# Residue-level determinants of predicted binding to the FliG C-terminal domain

## Starting design

The target is the C-terminal domain of FliG from Pseudomonadota, part of the rotor of the bacterial flagellar motor. The binder is a 73-residue helical miniprotein.

Target sequence: KLAPLPENLVDVDDRSIQRLLQEVDSESLLIALKGAEQPLREKFLRNMSQRAADILRDDLANRGPVRLSQVENEQKAILLIVRRLAETGEMVIGSGEDTYV

Starting binder sequence: SELERLIREARELLAGDVDSDRYARLNRRAVRAIRRVARAAAAGSPGGSPESVALARELSRLMRRAWRRLLTN

No laboratory measurements inform this account; the structures and the effects on binding are all computed predictions. Whether any of these designs binds in reality is unknown.

The modelled interface uses two binder helices and the loops beside them. On helix 2, the binder's Ser20 and Tyr23 lie against the target's Ile55, and Tyr23 and Asn27 hydrogen-bond to the target's Ser26. Further along, Val31 packs against Glu27, while Arg35 forms a salt bridge with Glu27 but sits near the like-charged Arg63. On helix 3, Arg64 lies against Asp25, Trp67 covers Asp25, Ser26 and Ala52, and Arg68 hydrogen-bonds to the backbone of Gln22. Near the end of that helix, Leu70 packs on Arg51 and Leu71 on Leu21 and Met48, and the backbones of both leucines hydrogen-bond to Ser49. In the loop before helix 2, the backbone of Val18 hydrogen-bonds to Arg51.

The target surface is therefore mixed: acidic residues (Glu23, Asp25, Glu27, Asp59) surround nonpolar ones, with Arg51 and Arg63 adding positive charge.

## 1. Arg28 to His and Leu70 to Pro

Round 1 makes two substitutions in the starting design, Arg28 to His on helix 2 and Leu70 to Pro on helix 3. Computed binding goes down sharply, and the starting design remains the current lead. Arg28 has only slight contact with the target's Asp59, whereas Leu70 packs on Arg51 and hydrogen-bonds to Ser49 through its backbone. The model finds no reliable placement for the variant, so its new contacts cannot be read. Proline fits poorly within helices, which may contribute, but the two changes are not separated.

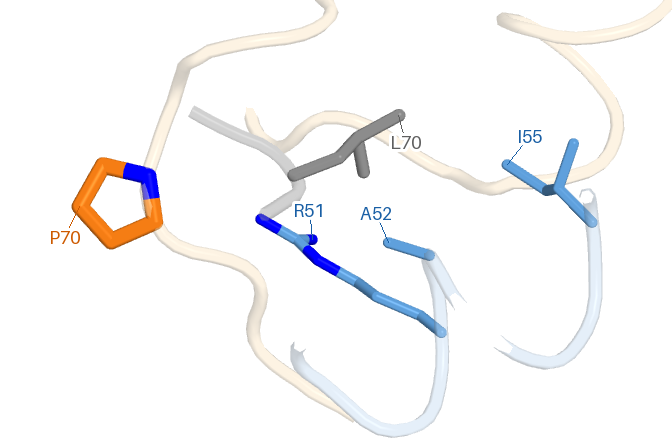
Close-up of Leu70 to Pro, modelled onto the earlier design's pose, with the old side chain in gray, the new one in orange and the target's Arg51, Ala52 and Ile55 in blue. Each close-up shows one of several predicted models, with close polar atoms joined by dashes; the text follows the consensus of the predictions, so the two can differ.

## 2. Arg69 to Lys, Leu70 to Val and Asn73 to Gln

Round 2 combines Arg69 to Lys and Leu70 to Val on helix 3 with Asn73 to Gln in the tail. The set is predicted to weaken binding greatly, and the current lead stands. Arg69 and Asn73 make only light contact with the target before the change, around Arg51 and Ser49, so Leu70 is the most engaged of the three. Valine is also nonpolar but smaller, and reduced bulk against Arg51 is a possible reason. No dependable pose emerges to confirm it, and the substitutions arrive together.

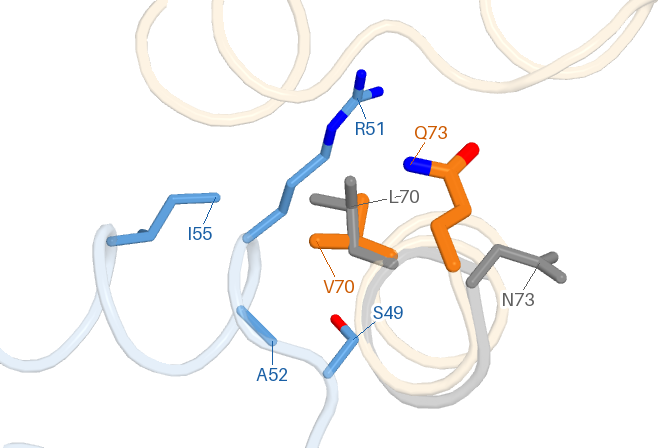
Close-up of Leu70 to Val and Asn73 to Gln, with the target's Ser49, Arg51, Ala52 and Ile55.

## 3. Val18 to Trp, Trp67 to Ser and Arg69 to Asp

In round 3, Val18 in the first loop becomes Trp, while Trp67 and Arg69 on helix 3 become Ser and Asp. Predicted binding is severely reduced, leaving the current lead unchanged. Trp67 is the broad aromatic contact over the target's Asp25, Ser26 and Ala52; Val18 contributes a backbone hydrogen bond to Arg51, and Arg69 touches that same residue lightly. Serine is far too small to replace tryptophan's coverage, which probably matters here. The variant's own placement is uncertain, so the shares of the three changes remain unknown.

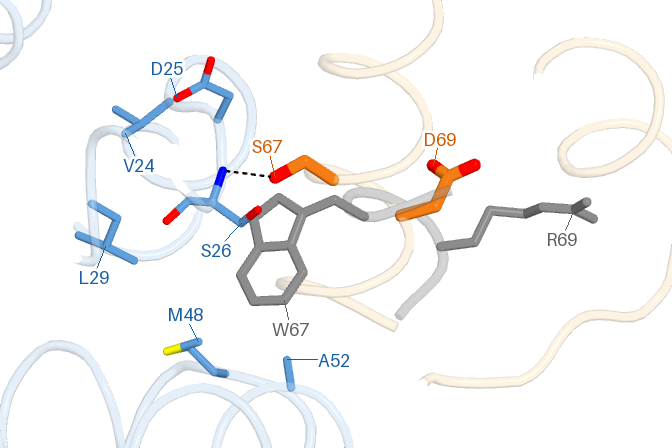
Close-up of Trp67 to Ser and Arg69 to Asp, with the target's Val24, Asp25, Ser26, Leu29, Met48 and Ala52.

## 4. Arg68 to Asn and Leu70 to Ala

Round 4 places two substitutions on helix 3, Arg68 to Asn and Leu70 to Ala. The pair is predicted to weaken binding by a large margin, and the starting design is still the current lead. Arg68 reaches the backbone of the target's Gln22 with a side-chain hydrogen bond, and Leu70 packs on Arg51. Both replacements are shorter, so lost reach and lost bulk are plausible causes. The model gives no trustworthy interface for the variant, and this round cannot say which loss weighs more.

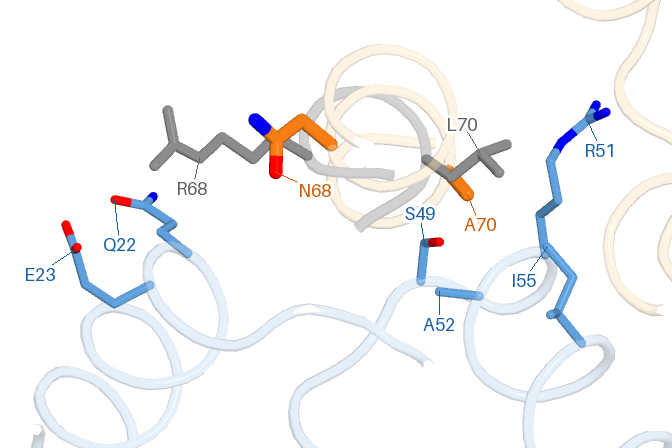
Close-up of Leu70 to Ala and Arg68 to Asn, with the target's Gln22, Glu23, Ser49, Arg51, Ala52 and Ile55.

## 5. Tyr23 to Ile, Arg64 to Tyr and Leu70 to Arg

Round 5 changes Tyr23 on helix 2 to Ile, and Arg64 and Leu70 on helix 3 to Tyr and Arg. Computed binding falls steeply; the current lead does not change. Tyr23 hydrogen-bonds to the target's Ser26 and packs on Ile55, Arg64 lies along Asp25, and Leu70 rests on Arg51. An arginine at position 70 would bring positive charge towards the positively charged Arg51, a likely penalty. With no settled pose and three changes at once, the result says little about tyrosine at position 64 or isoleucine at 23.

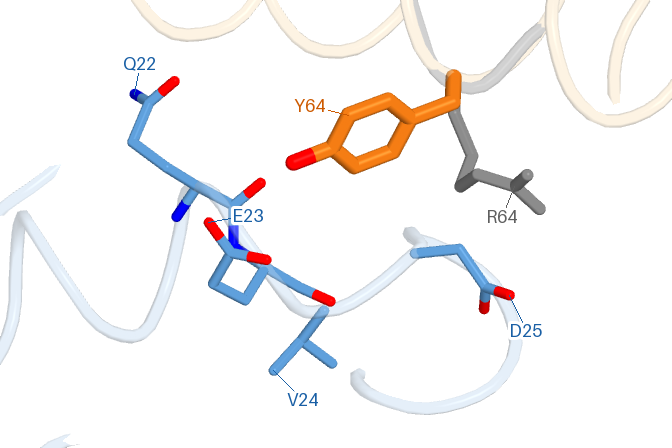
Close-up of Arg64 to Tyr, modelled onto the earlier design's pose, with the target's Gln22, Glu23, Val24 and Asp25.

## 6. Val18 to Glu, Leu70 to Glu and Thr72 to Asn

Round 6 substitutes Glu for both Val18, in the first loop, and Leu70, on helix 3, and Asn for Thr72 in the tail. Predicted binding is much reduced, and the lead is retained. Before the change, Val18 and Leu70 both meet the target's Arg51, and Thr72 makes slight contact with Gln22 and Ser49. Glutamate could in principle attract Arg51, yet that opposite charge does not rescue the design. Losing leucine's nonpolar bulk may be part of the cost, though the variant's position is unresolved and the effects are combined.

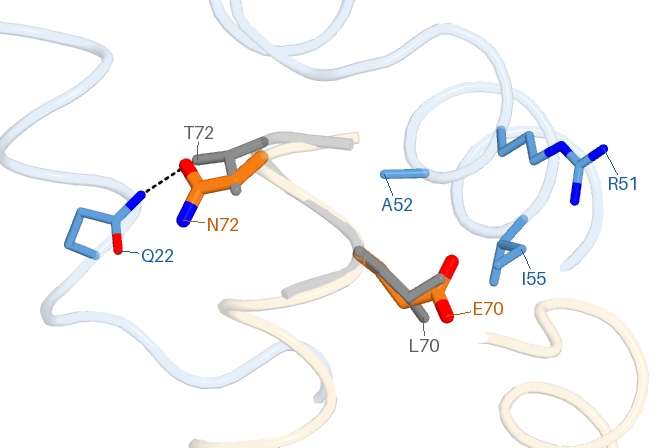
Close-up of Leu70 to Glu and Thr72 to Asn, with the target's Gln22, Arg51, Ala52 and Ile55.

## 7. Leu70 to Ala

Round 7 carries a single substitution, Leu70 to Ala on helix 3. It alone is predicted to weaken binding greatly, so the starting design continues as the current lead. Leu70 packs on the target's Arg51, and its backbone hydrogen-bonds to Ser49. Alanine is nonpolar too but much smaller, so the missing bulk is the likeliest explanation. The model offers no confident arrangement for the variant, which leaves the fate of the backbone bond open.

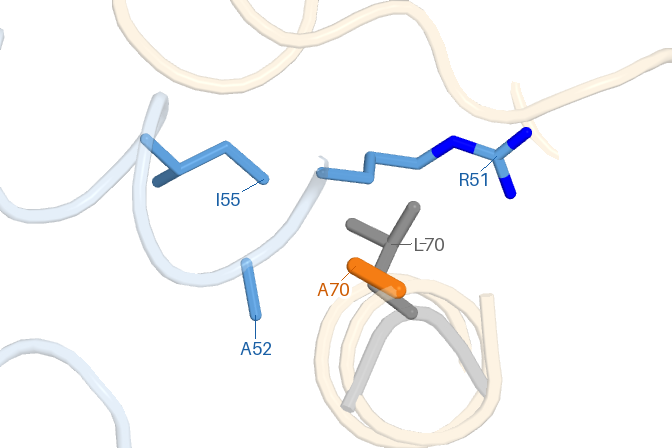
Close-up of Leu70 to Ala, with the target's Arg51, Ala52 and Ile55.

## 8. Ser20 to Met, Arg68 to Leu and Leu71 to Gln

Round 8 joins Ser20 to Met on helix 2 with Arg68 to Leu and Leu71 to Gln on helix 3. Computed binding drops heavily, and the current lead holds. Ser20 is a small residue against the target's Arg51 and Ile55; Arg68 hydrogen-bonds to the backbone of Gln22; Leu71 packs on Leu21 and Met48. The last two substitutions exchange polar for nonpolar and nonpolar for polar, a probable mismatch with those partners. No reliable pose is available to divide the blame among the three.

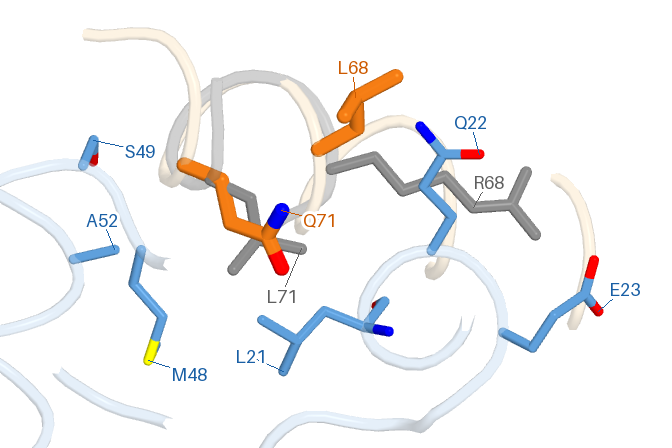
Close-up of Leu71 to Gln and Arg68 to Leu, with the target's Leu21, Gln22, Glu23, Met48, Ser49 and Ala52.

## 9. Arg64 to Phe

Round 9 makes one substitution, Arg64 to Phe on helix 3. Predicted binding is improved, and this variant becomes the current lead. Arg64 previously lay only against the target's Asp25; Phe64 packs on Glu23, Val24 and Asp25. A bulky nonpolar ring probably suits Val24 better than a charged chain does, even though arginine could complement the nearby acids. Arg68 also gains a hydrogen bond to Gln22, in addition to its existing bond to that residue's backbone.

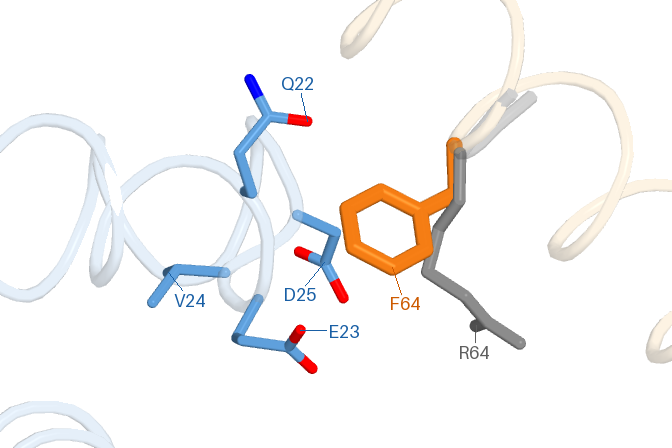
Close-up of Arg64 to Phe, with the target's Gln22, Glu23, Val24 and Asp25.

## 10. Val31 to His, Phe64 to Lys and Trp67 to Ile

Round 10 starts from the Phe64 design and changes Val31 on helix 2 to His, and Phe64 and Trp67 on helix 3 to Lys and Ile. The combination is predicted to weaken binding severely, so the Phe64 design stays in the lead. Val31 has only a light touch on the target's Glu27, but Phe64 covers Glu23, Val24 and Asp25, and Trp67 spans Asp25, Ser26, Met48 and Ala52. Losing two aromatic side chains together is a likely cause. The variant has no dependable pose, and the separate effects cannot be assigned.

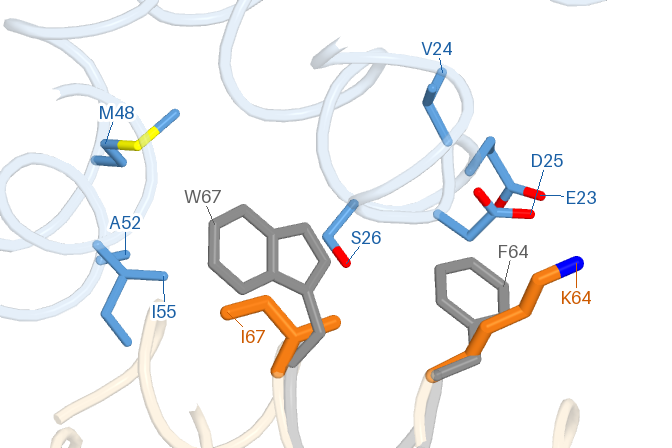
Close-up of Trp67 to Ile and Phe64 to Lys, modelled onto the earlier design's pose, with the target's Glu23, Val24, Asp25, Ser26, Met48, Ala52 and Ile55.

## 11. Thr72 to Val and Asn73 to Pro

Round 11 alters the binder's last two residues, Thr72 to Val and Asn73 to Pro, both in the loop after helix 3. Computed binding goes up, and the pair is carried forward as the current lead. Thr72 at first only grazes the target's Gln22 and Ser49; Val72 makes a backbone hydrogen bond to Arg51. Position 73 remains a light contact near Ser49 and Arg51. Next door, Leu70 adds a backbone hydrogen bond to Arg51 and Leu71 packs on Gln22. Proline's rigidity may help hold the tail in place, but the two substitutions are not tested apart.

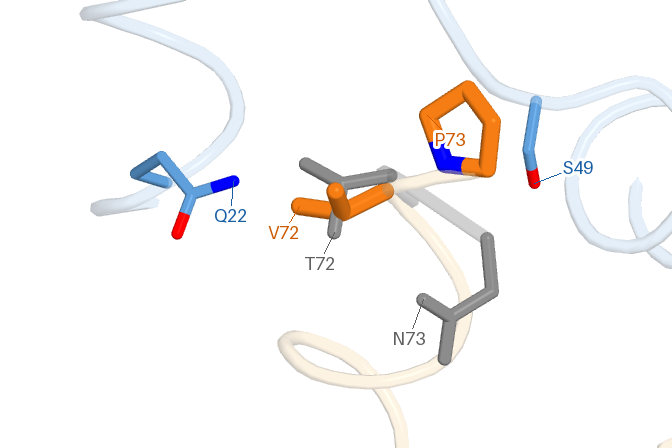
Close-up of Thr72 to Val and Asn73 to Pro, with the target's Gln22 and Ser49.

## 12. Asn27 to Arg, Arg35 to Tyr and Ser60 to Arg

Round 12 introduces Asn27 to Arg and Arg35 to Tyr on helix 2, and Ser60 to Arg on helix 3. Together they are predicted to strengthen binding, and the triple variant becomes the current lead. Asn27 had only light contact with the target's Ser26. Arg27 hydrogen-bonds to Ser26, including its backbone, and forms salt bridges with Glu27 and Asp59, despite lying near the like-charged Arg63. Tyr35 gives up the old salt bridge with Glu27 but packs on that residue and hydrogen-bonds to it and to Gln70. Arg60, where serine had no steady contact, forms a salt bridge with Asp25. Added positive charge facing acidic residues is a reasonable explanation, though the individual contributions are unknown.

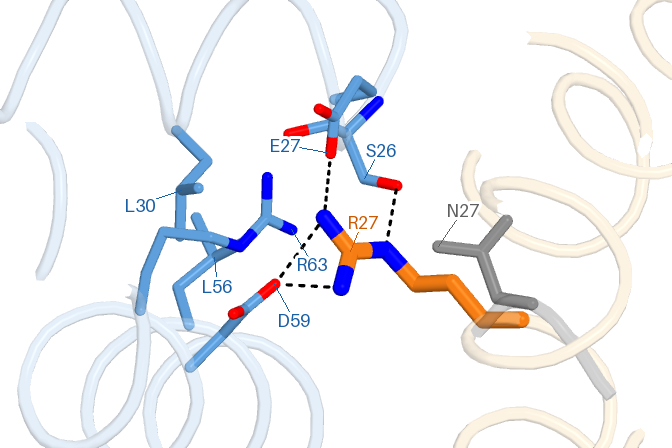
Close-up of Asn27 to Arg, with the target's Ser26, Glu27, Leu30, Leu56, Asp59 and Arg63.

## 13. Arg68 to Val

Round 13 replaces Arg68 on helix 3 with Val and nothing else. Predicted binding is reduced, and the current lead keeps its arginine. Arg68 hydrogen-bonds to the target's Gln22 and to that residue's backbone; Val68 only brushes against it. Leu71 also loses its packing on Gln22. The likely reason is that valine's short nonpolar side chain cannot form hydrogen bonds with this polar partner.

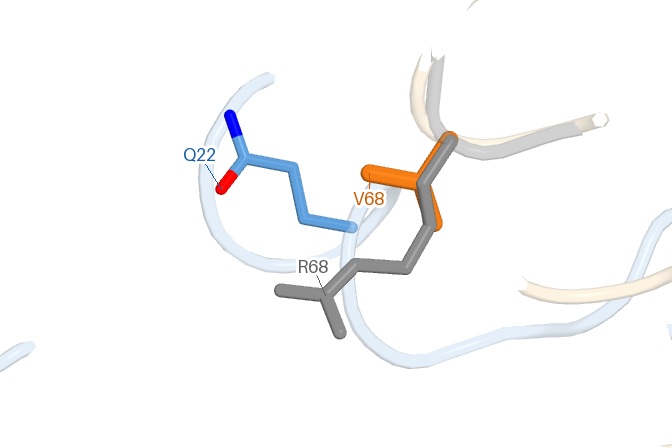
Close-up of Arg68 to Val, with the target's Gln22.

## 14. Tyr35 to Arg and Val72 to Trp

Round 14 returns position 35 on helix 2 from Tyr to Arg and changes Val72 in the tail to Trp. The pair is predicted to weaken binding, so neither change is kept. Arg35 regains its salt bridge with the target's Glu27 but loses tyrosine's contact with Gln70 and again sits near the like-charged Arg63. Trp72 packs on Gln18, Asn47 and Met48, while the backbone hydrogen bond from position 72 to Arg51 disappears, as does Leu71's packing on Gln22. Repulsion from Arg63 may contribute, but the two positions cannot be disentangled. Extra contact area from tryptophan does not make up the difference.

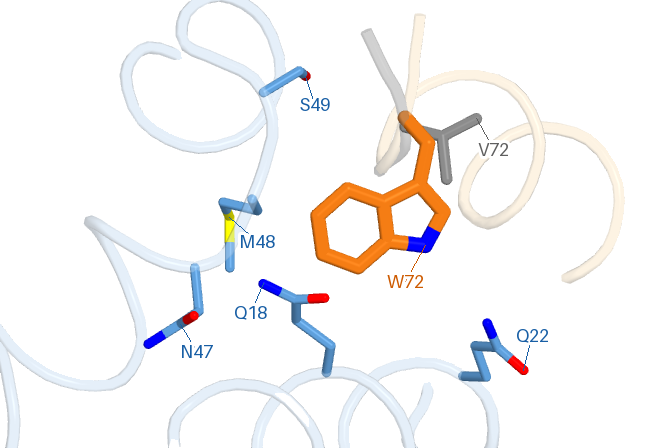
Close-up of Val72 to Trp, with the target's Gln18, Gln22, Asn47, Met48 and Ser49.

## 15. Tyr23 to Phe

Round 15 makes the single substitution Tyr23 to Phe on helix 2. Predicted binding is essentially unchanged, and the current lead retains tyrosine. Phe23 still packs on the target's Ile55 but lacks the hydroxyl group and no longer hydrogen-bonds to Ser26. Nearby, Arg27 exchanges its hydrogen bond to the Ser26 backbone for packing on the same residue. The aromatic ring common to both side chains probably supplies most of what matters at this position.

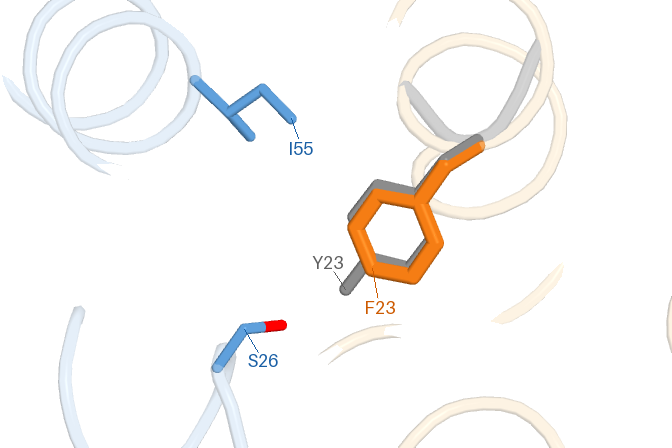
Close-up of Tyr23 to Phe, with the target's Ser26 and Ile55.

## 16. Arg68 to Tyr and Leu70 to Gln

Round 16 substitutes two helix 3 residues, Arg68 to Tyr and Leu70 to Gln. Computed binding goes down dramatically, and the current lead is unaltered. Arg68 holds Gln22 on the target through side-chain hydrogen bonds, while Leu70 packs on Arg51 and uses its backbone to hydrogen-bond to Ser49 and Arg51. Glutamine replaces a nonpolar side chain with a polar one, which may undermine that packing. Without a reliable pose, the contribution of tyrosine at 68 stays unclear.

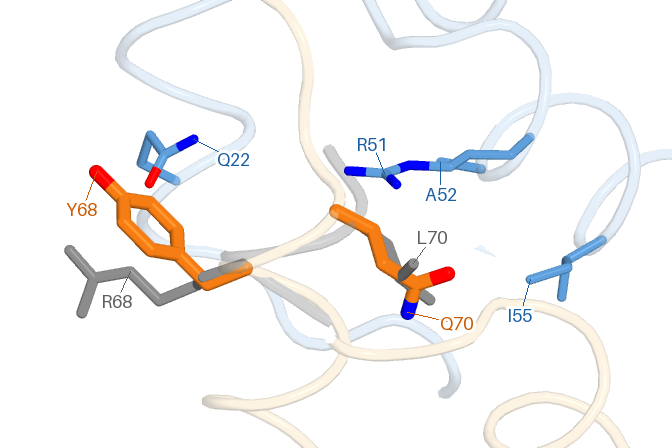
Close-up of Leu70 to Gln and Arg68 to Tyr, modelled onto the earlier design's pose, with the target's Gln22, Arg51, Ala52 and Ile55.

## Final design

The best design overall is the lead established in round 12. It differs from the starting binder by Asn27 to Arg, Arg35 to Tyr, Ser60 to Arg, Arg64 to Phe, Thr72 to Val and Asn73 to Pro, and its predicted binding is far stronger.

Final binder sequence: SELERLIREARELLAGDVDSDRYARLRRRAVRAIYRVARAAAAGSPGGSPESVALARELRRLMFRAWRRLLVP

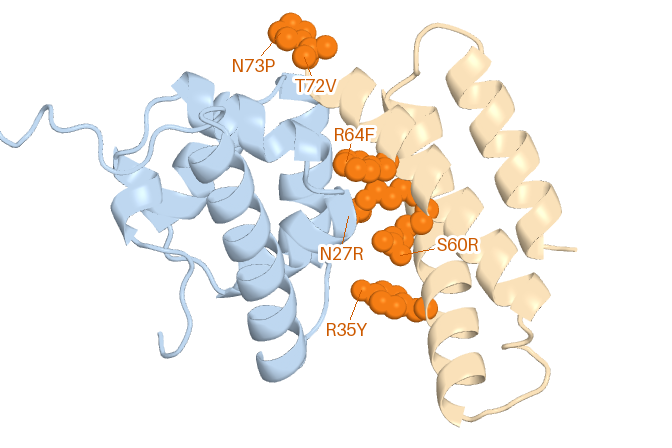
The whole final complex, with the target in pale blue, the binder in pale orange and the side chains that differ from the start as orange spheres.

## What this target favors in a binder

The predictions favor a nonpolar core on helix 3 with polar and charged contacts around it. Leu70 is the clearest requirement: alanine alone is predicted to cost a great deal, and every set of substitutions that replaces this leucine also fares far worse. Position 64 favors phenylalanine over arginine, next to the target's Val24. Trp67 appears valuable for its broad coverage, and Leu71 for its nonpolar contact with Leu21 and Met48, but both are replaced only alongside other residues.

Position 68 favors a side chain that can hydrogen-bond to Gln22. Arginine does this, and valine alone is predicted to be worse. Position 23 favors an aromatic ring against Ile55, with tyrosine and phenylalanine nearly equivalent.

Around the acidic residues, arginines at 27 and 60 look favorable, as does tyrosine at 35, which avoids placing another positive charge beside Arg63. These three enter together, so their separate values are uncertain. The same caution applies to Val72 and Pro73, whose joint arrival brings more backbone hydrogen bonding to Arg51.

The predictions advise against trimming or polarizing position 70, removing the hydrogen-bonding side chain at 68, and assuming that a larger residue in the tail must help. They also suggest that charge matching alone is a poor guide: the target's acids welcome arginine at some positions, while beside Val24 a nonpolar ring is predicted to do better.